Q: What surface of the target does the binder cover? The target is a LuxR family transcriptional regulator from Nocardioides, possibly just one domain of it.

Target sequence: MAAAEPLTPTPQERAQVPDGVLRPSLSPRERDVLRQLARGATYADIAAHLYVSENTVKTHVSSLYAKLAVSRRSDALAVARTLQLL

Starting minibinder: PPSPEEEEDFRDFAETIQYRSVDQLEIAARVFEYFMKDVGDGEDYRLMKRYYRYVKRLLREKRQ

Computed backbone of the complex, before any changes:
């Protein structure tokens, strides 16, 4: 008999969604940015993909983070997965 | 003047963010301040500053 129980995945620990944040409406540019962030893209990669400047990407990232009420990329991705925006 | 797409993006942001709490708006303001340090003067800076000014306006209104 195997010594270890099969690990049943616990319910995936969801990132804490900040209080009062509902599933926000994302603009098409913000949704594109979010997808690229989830793939590990740099701001330069995103800028090249969307044909905009890196500074324009940073504006969209800032808007996205504000909509998710977060301040970091990892938190943004975790909240977005919890809210089913990915 | 801002492009139609830029106006659409800002309006969408404003519609979403206007209902955030003071604490959440303070986080947003700090995020914009962080990124604005990396952006030089120019059109891109003015665009981002428009979002930032709106967040700061909301904070002033909600704190009164």
């Amino acid at each position: 008999m195997a010594a270890a129980e099969p690990l049943t995945p616990t319910p995936q620990e969801r990132a804490q969604v900040p209080d009062g944040v509902l599933r926000p409406s994302l603009s098409p540019r913000e949704r594109d940015v979010l997808r690229q962030l989830a793939r590990g893209a740099t701001y330069a990669d995103i800028a090249a993909h969307l044909y905009v400047s890196e500074n324009t990407v940073k504006t969209h990232v800032s808007s996205l983070y504000a909509k998710l009420a977060v301040s970091r990329r990892s938190d943004a991705l975790a909240v977005a997965r919890t809210l089913q925006l990915l | 003047p801002p492009s139609p797409e830029e106006e659409e993006d800002f309006r969408d942001f404003a519609e979403t963010i206007q209902y955030r709490s003071v604490d959440q708006l303070e986080i947003a303001a700090r995020v914009f301040e962080y990124f604005m340090k990396d952006v030089g003067d120019g059109e891109d800076y003015r665009l981002m500053k428009r979002y930032y000014r709106y967040v700061k306006r909301l904070l002033r209104e909600k704190r009164q």

A: Mainly the target's helical stretch from Asn55 to Lys67 and the loop after it, where small side chains such as Ser62, Ser63 and Ala66 lie between Lys58 and Lys67. All structures here are modeled, so every effect on binding is a prediction, not a measurement.

Q: With the starting binder as the parent sequence, what happens with serine in place of Phe13, leucine in place of Thr16 and glutamine in place of Arg20?

A: Computed binding goes down sharply. In the parent, Phe13 rests on the target's Ser63 and Ala66, while Thr16 and Arg20 engage its Lys67. The mutant has no reliable placement, perhaps because serine cannot cover what the ring does.

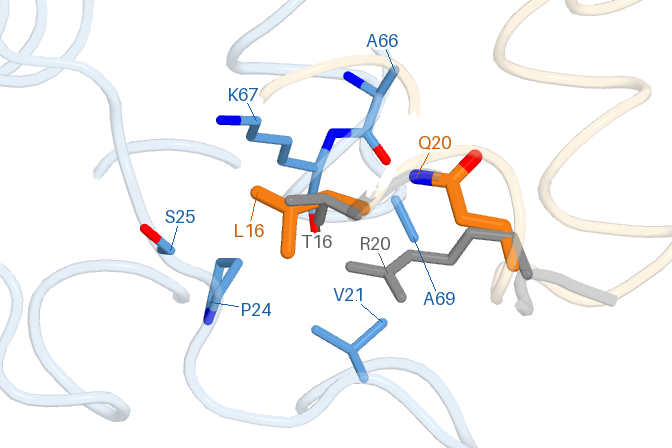
Glutamine 20 and leucine 16 overlaid on the parent pose near target Ala66 and Lys67, with old side chains gray, new ones orange and target residues blue. Here and below, any dashes link polar atoms that lie close in one sampled model; the description keeps to bonds found in a majority of the models.

Q: What about methionine in place of Glu5, asparagine in place of Phe13 and tyrosine in place of Phe35?

A: This mutant comes out far behind in the prediction, and its position is uncertain. It gives up Glu5's salt bridge to target Arg29 and alters two packing rings, including Phe35, which lies against the target's Tyr43, Lys58 and Val61.

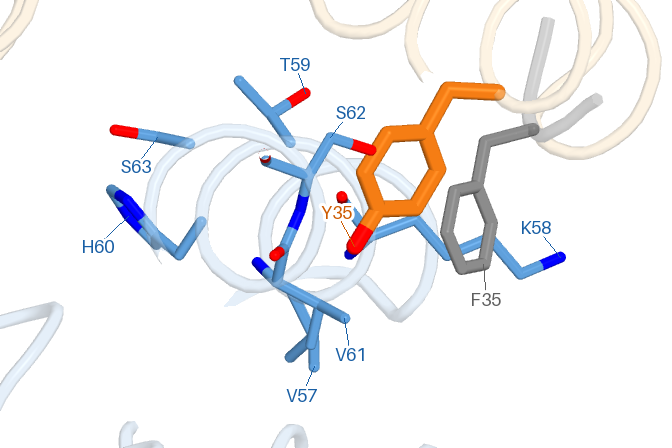
Tyrosine 35 overlaid on the parent pose near target Lys58, Val61 and Ser62.

Q: And leucine in place of Phe35, tyrosine in place of Met48 and histidine in place of Tyr51?

A: The calculation strongly disfavors them and finds no dependable pose. All three original side chains pack along the target's helix, Met48 on Lys58 and Thr59, and Tyr51 on Thr59 and Ser63. Reshaping them together may spoil the fit.

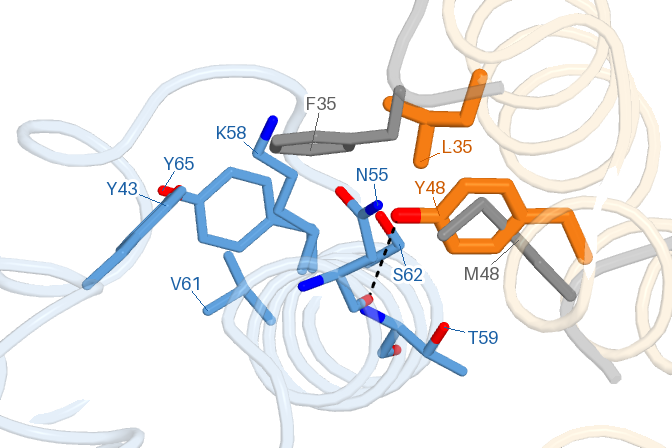
Tyrosine 48 and leucine 35 near target Tyr43, Lys58 and Thr59.

Q: Suppose we put tryptophan in place of Asp12, leucine in place of Phe13 and histidine in place of Asp44?

A: That is predicted to be very harmful. The binder sits differently: Trp12 spreads over the target's Val21, Leu22 and Pro24, Leu13 moves to its Val70, and His44 hydrogen bonds to its Ser62. These new contacts apparently fail to replace the old arrangement, including Asp12's salt bridge to target Lys67.

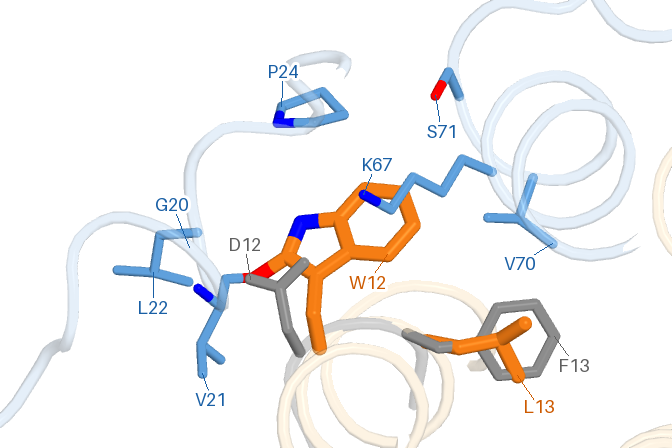
Tryptophan 12 and leucine 13 near target Pro24, Lys67 and Val70, with the parent overlaid on the new pose.

Q: How about phenylalanine in place of Ile17, valine in place of Ala28 and tyrosine in place of Phe35?

A: Computed binding falls steeply. Phe17 and Val28 still touch target Ala66, but Tyr35 only grazes the target, and the binder's Val31 loses target Ser62 and Ser71. Added bulk may be prying the second helix away.

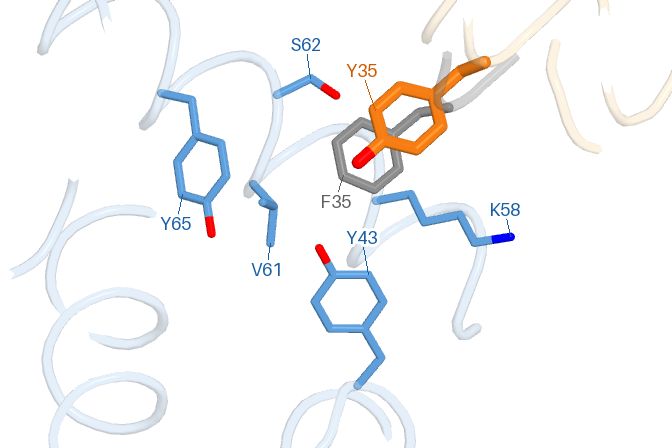
Tyrosine 35 near target Tyr43, Val61 and Ser62.

Q: What of glutamine in place of Glu8, tryptophan in place of Phe13 and alanine in place of Val39?

A: The mutant is heavily disfavored by the calculation, with no clear docking position. Glutamine cannot keep Glu8's salt bridge to target Arg29, and alanine offers target Asn55 less to pack against. Tryptophan preserves an aromatic ring but may be too large.

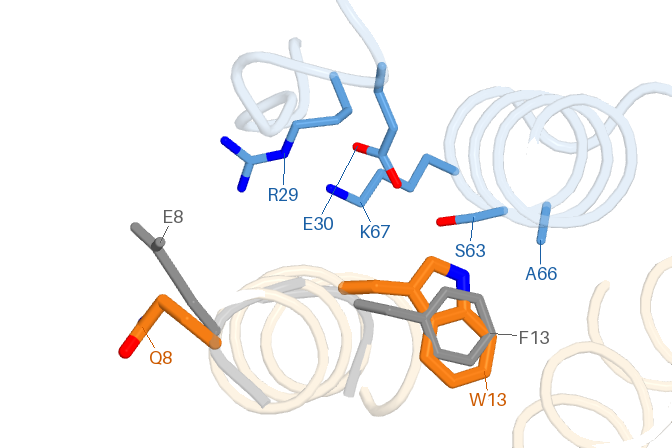
Tryptophan 13 and glutamine 8 overlaid on the parent pose near target Arg29, Ser63 and Ala66.

Q: Take serine in place of Asp12, histidine in place of Met48 and methionine in place of Tyr51.

A: They come out well behind in the prediction, and the placement is unreliable. Serine removes a like-charge clash with target Glu30, but also the salt bridge to target Lys67. Both side chains covering target Thr59 change too, so the cause is unclear.

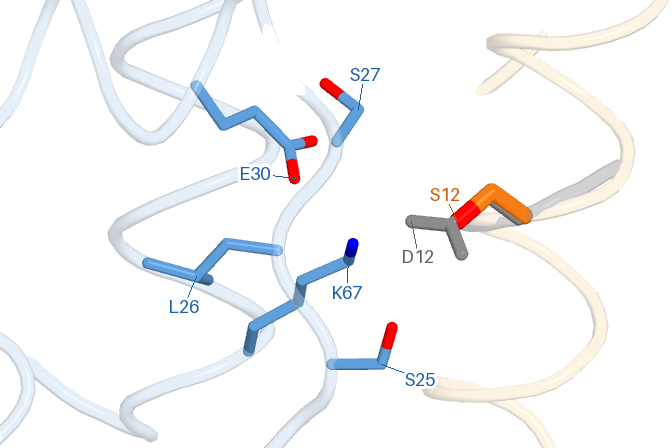
Serine 12 overlaid on the parent pose near target Glu30 and Lys67.

Q: What follows from serine in place of Glu15, histidine in place of Arg20 and asparagine in place of Ser21?

A: Computed binding goes up, and this mutant becomes the parent sequence. Arg20 hydrogen bonds to the backbone of target Lys67; His20 bonds to the backbone of both Ala66 and Lys67 and packs on that lysine. The binder's Ile27 also gains target Ala69 and Val70, although hydrogen bonds to target Asp19 and Ser53 disappear.

Positions 15 and 21 make no lasting contact, so a compact ring bonding to the end of the target's helix is the likeliest explanation, though it is not tested alone.

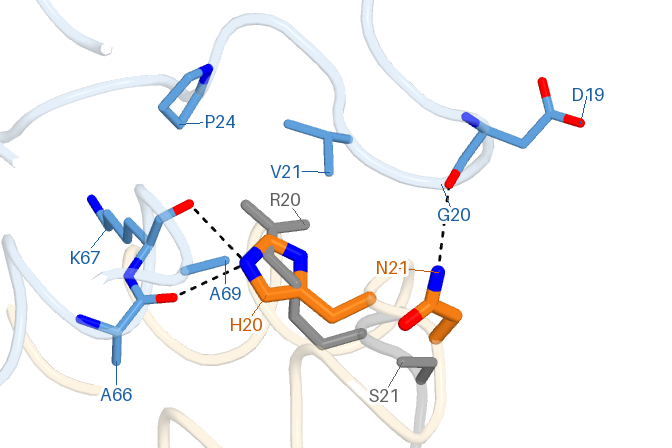
Histidine 20 and asparagine 21 near target Ala66, Lys67 and Ala69.

Q: From that parent, what about proline in place of Ile17, asparagine in place of His20 and glutamate in place of Phe32?

A: The swaps are predicted to do great harm, leaving no trustworthy pose. All three parent residues meet target Ala66. Proline can disrupt a helix, and glutamate puts a charge where Phe32 provides nonpolar packing.

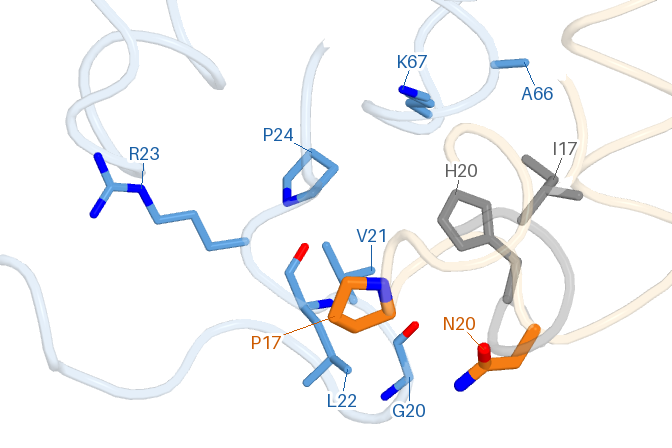
Asparagine 20 and proline 17 overlaid on the parent pose near target Ala66 and Lys67.

Q: And phenylalanine in place of Asp9, alanine in place of Gln24 and leucine in place of Phe32?

A: This mutant lands far behind in the prediction, without a settled placement. Asp9 hardly reaches the target, whereas Gln24 packs on its Ala69 and Phe32 on its Ser62 and Ala66. Shrinking those two may leave gaps.

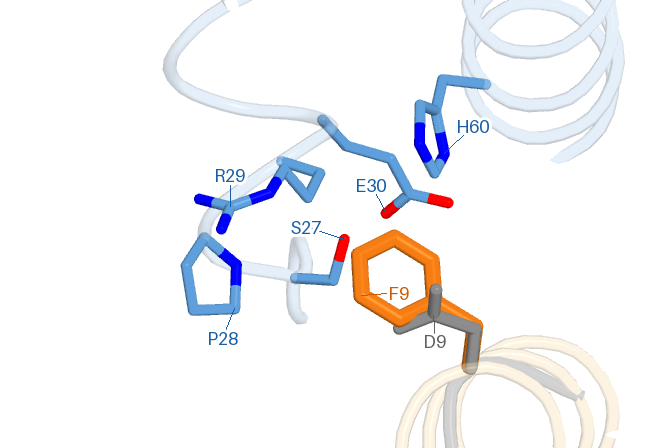
Phenylalanine 9 overlaid on the parent pose near target Ser27 and His60.

Q: How does it go with valine in place of Thr16, glutamate in place of Asp38 and lysine in place of Tyr51?

A: The calculation favors this mutant, and it is the new parent sequence. Valine, shaped like threonine but nonpolar, keeps the target's Pro24 and Lys67 and adds its Ser25. Glu38 retains the salt bridge to target Lys58, and Lys51 hydrogen bonds to target Ser63, where tyrosine only packs.

The binder shifts, with Asp44 gaining a hydrogen bond to target Thr59 and Glu5 losing its salt bridge to target Arg29. No single swap can take the credit.

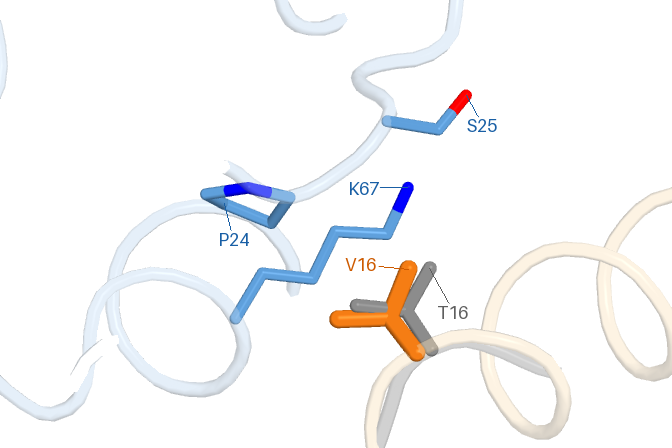
Valine 16 beside target Pro24, Ser25 and Lys67.

Q: Now isoleucine in place of Asn21, methionine in place of Phe35 and aspartate in place of Glu38?

A: Computed binding drops a long way. The binder shifts, and none of the new residues holds a contact. Gone are the salt bridge to target Lys58 and Phe35's broad packing, which in this parent includes target Ser62 and Tyr65. Aspartate forms that bridge in the previous parent, so losing the ring seems the likelier cause.

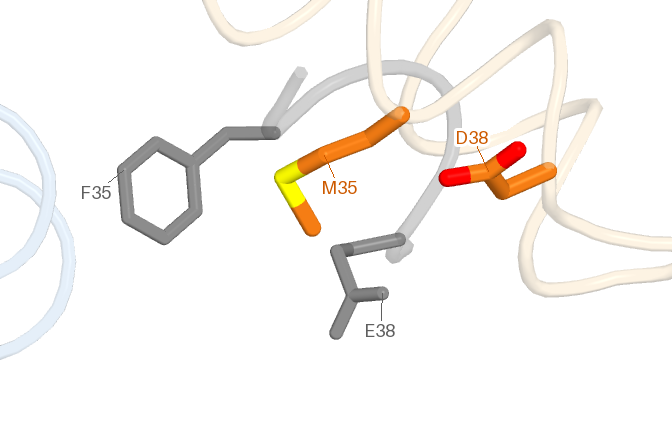
Methionine 35 and aspartate 38, with the parent overlaid on the new pose and no target residue close enough to draw.

Q: What about methionine in place of Val16, lysine in place of Ile17 and alanine in place of Phe35?

A: They are strongly disfavored by the calculation, which cannot place the binder reliably. Alanine probably leaves Phe35's site empty, and lysine brings charge to Ile17's nonpolar contact with target Ala66. Methionine, like leucine earlier, may be too long for position 16.

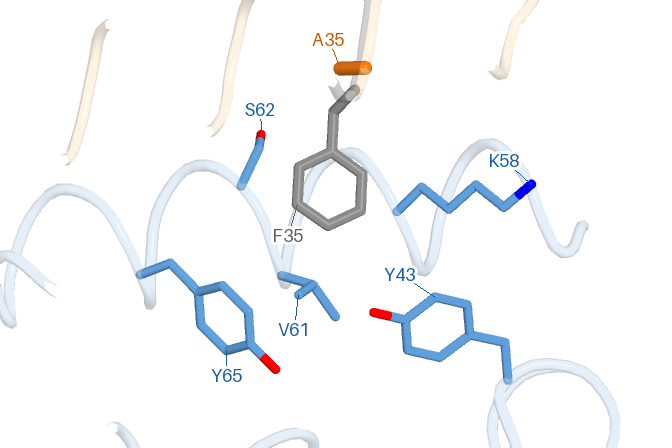
Alanine 35 overlaid on the parent pose near target Tyr43, Val61 and Tyr65.

Q: Consider isoleucine in place of Phe13, histidine in place of Gln24 and leucine in place of Met48.

A: The prediction puts this mutant far behind, its pose unresolved. Isoleucine and leucine stay hydrophobic, but branched chains may not reproduce Phe13's flat fit on target Ser63 and Ala66, or Met48's flexible reach over target Lys58 and Thr59.

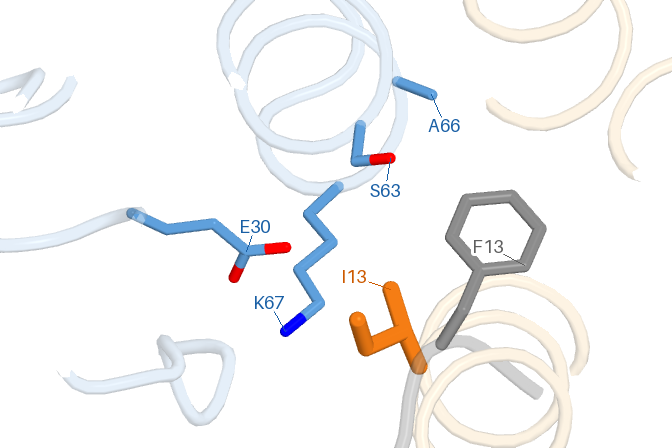
Isoleucine 13 overlaid on the parent pose near target Ser63 and Ala66.

Q: And asparagine in place of Gln24, serine in place of Glu38 and asparagine in place of Lys51?

A: Together they are predicted to be very harmful, and no convincing pose emerges. Each side chain gets shorter and may fall short of its target partner: Ala69, Lys58 and Ser63, respectively.

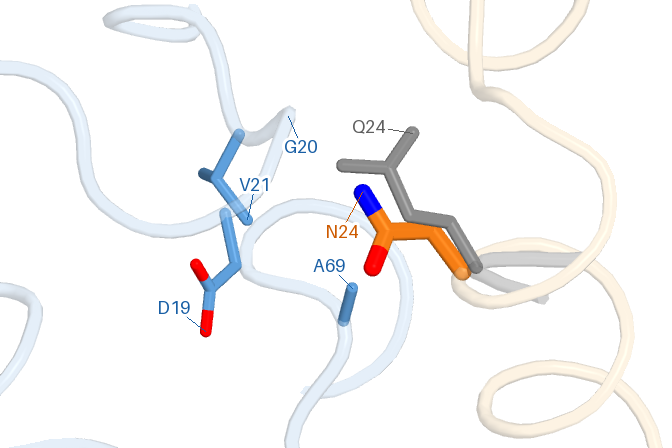
Asparagine 24 overlaid on the parent pose near target Asp19 and Ala69.

Q: What happens with methionine in place of His20, serine in place of Val31 and serine in place of Val39?

A: Computed binding goes down greatly. In a shifted pose, Met20 packs on target Lys67 without histidine's hydrogen bonds. Ser31 keeps target Ser71 but loses Ser62 and Tyr65, and Ser39 loses target Asn55. New bonds to that asparagine from the binder's Asp44 and Tyr45 apparently do not compensate.

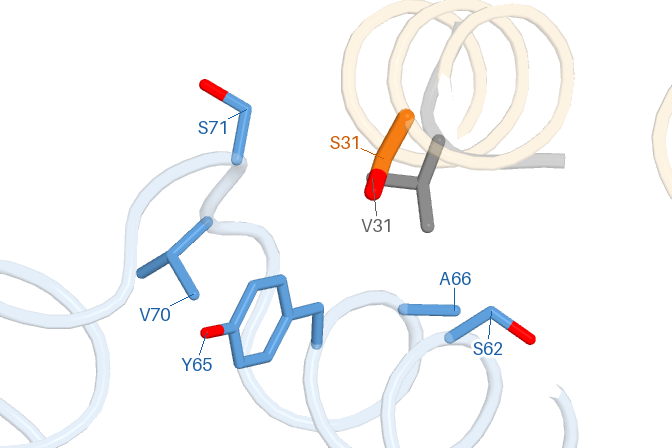
Serine 31 near target Ser62, Tyr65 and Ser71.

Q: What about leucine in place of His20, asparagine in place of Phe35 and serine in place of Val39?

A: This mutant comes out far behind in the prediction. The binder shifts, leaving Leu20 just brushing target Ala66 and Ser39 just brushing target Asn55. Asn35 hydrogen bonds to target Ser62, probably a poor trade for the ring's packing.

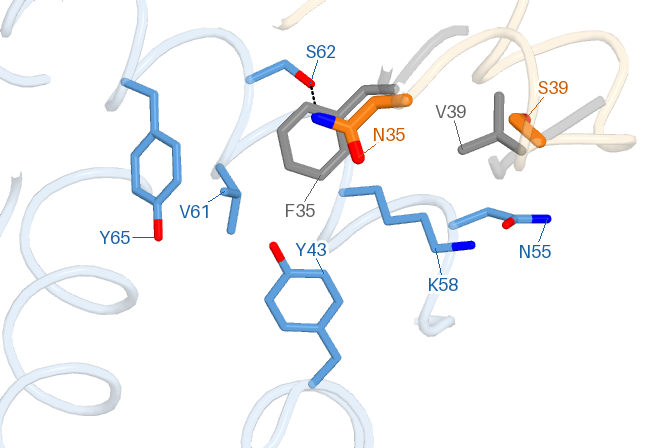
Asparagine 35 and serine 39 near target Asn55, Lys58 and Ser62.

Q: Which design is best overall, and what does this target want?

A: The best carries Ser15, Val16, His20, Asn21, Glu38 and Lys51, and comes out far ahead of the start in the prediction, with a confidently modeled interface.

Final sequence: PPSPEEEEDFRDFASVIQYHNVDQLEIAARVFEYFMKEVGDGEDYRLMKRKYRYVKRLLREKRQ

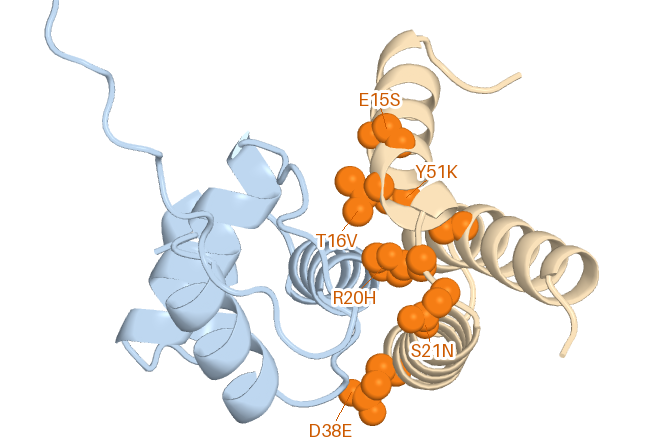
The final complex, with the target pale blue, the binder pale orange and side chains that differ from the start as orange spheres.

The predictions favor a nonpolar binder face on the target's helix: Phe13 over Ser63 and Ala66, Phe32 over Ser62 and Ala66, and Phe35 against Tyr43, Lys58, Val61 and Tyr65. Around them, they favor compact hydrophobic side chains at binder positions 16, 17, 28, 31 and 39, with methionine at 48 and glutamine at 24.

At the edges, they favor His20 bonding to the target's backbone, acidic residues at 12 and 38 facing its Lys67 and Lys58, and Lys51 reaching its Ser63. They disfavor mutants that replace those phenylalanines, even with other aromatics, make the packing valines polar or take away His20's hydrogen bonds. Since the swaps always come in groups, each preference remains an inference.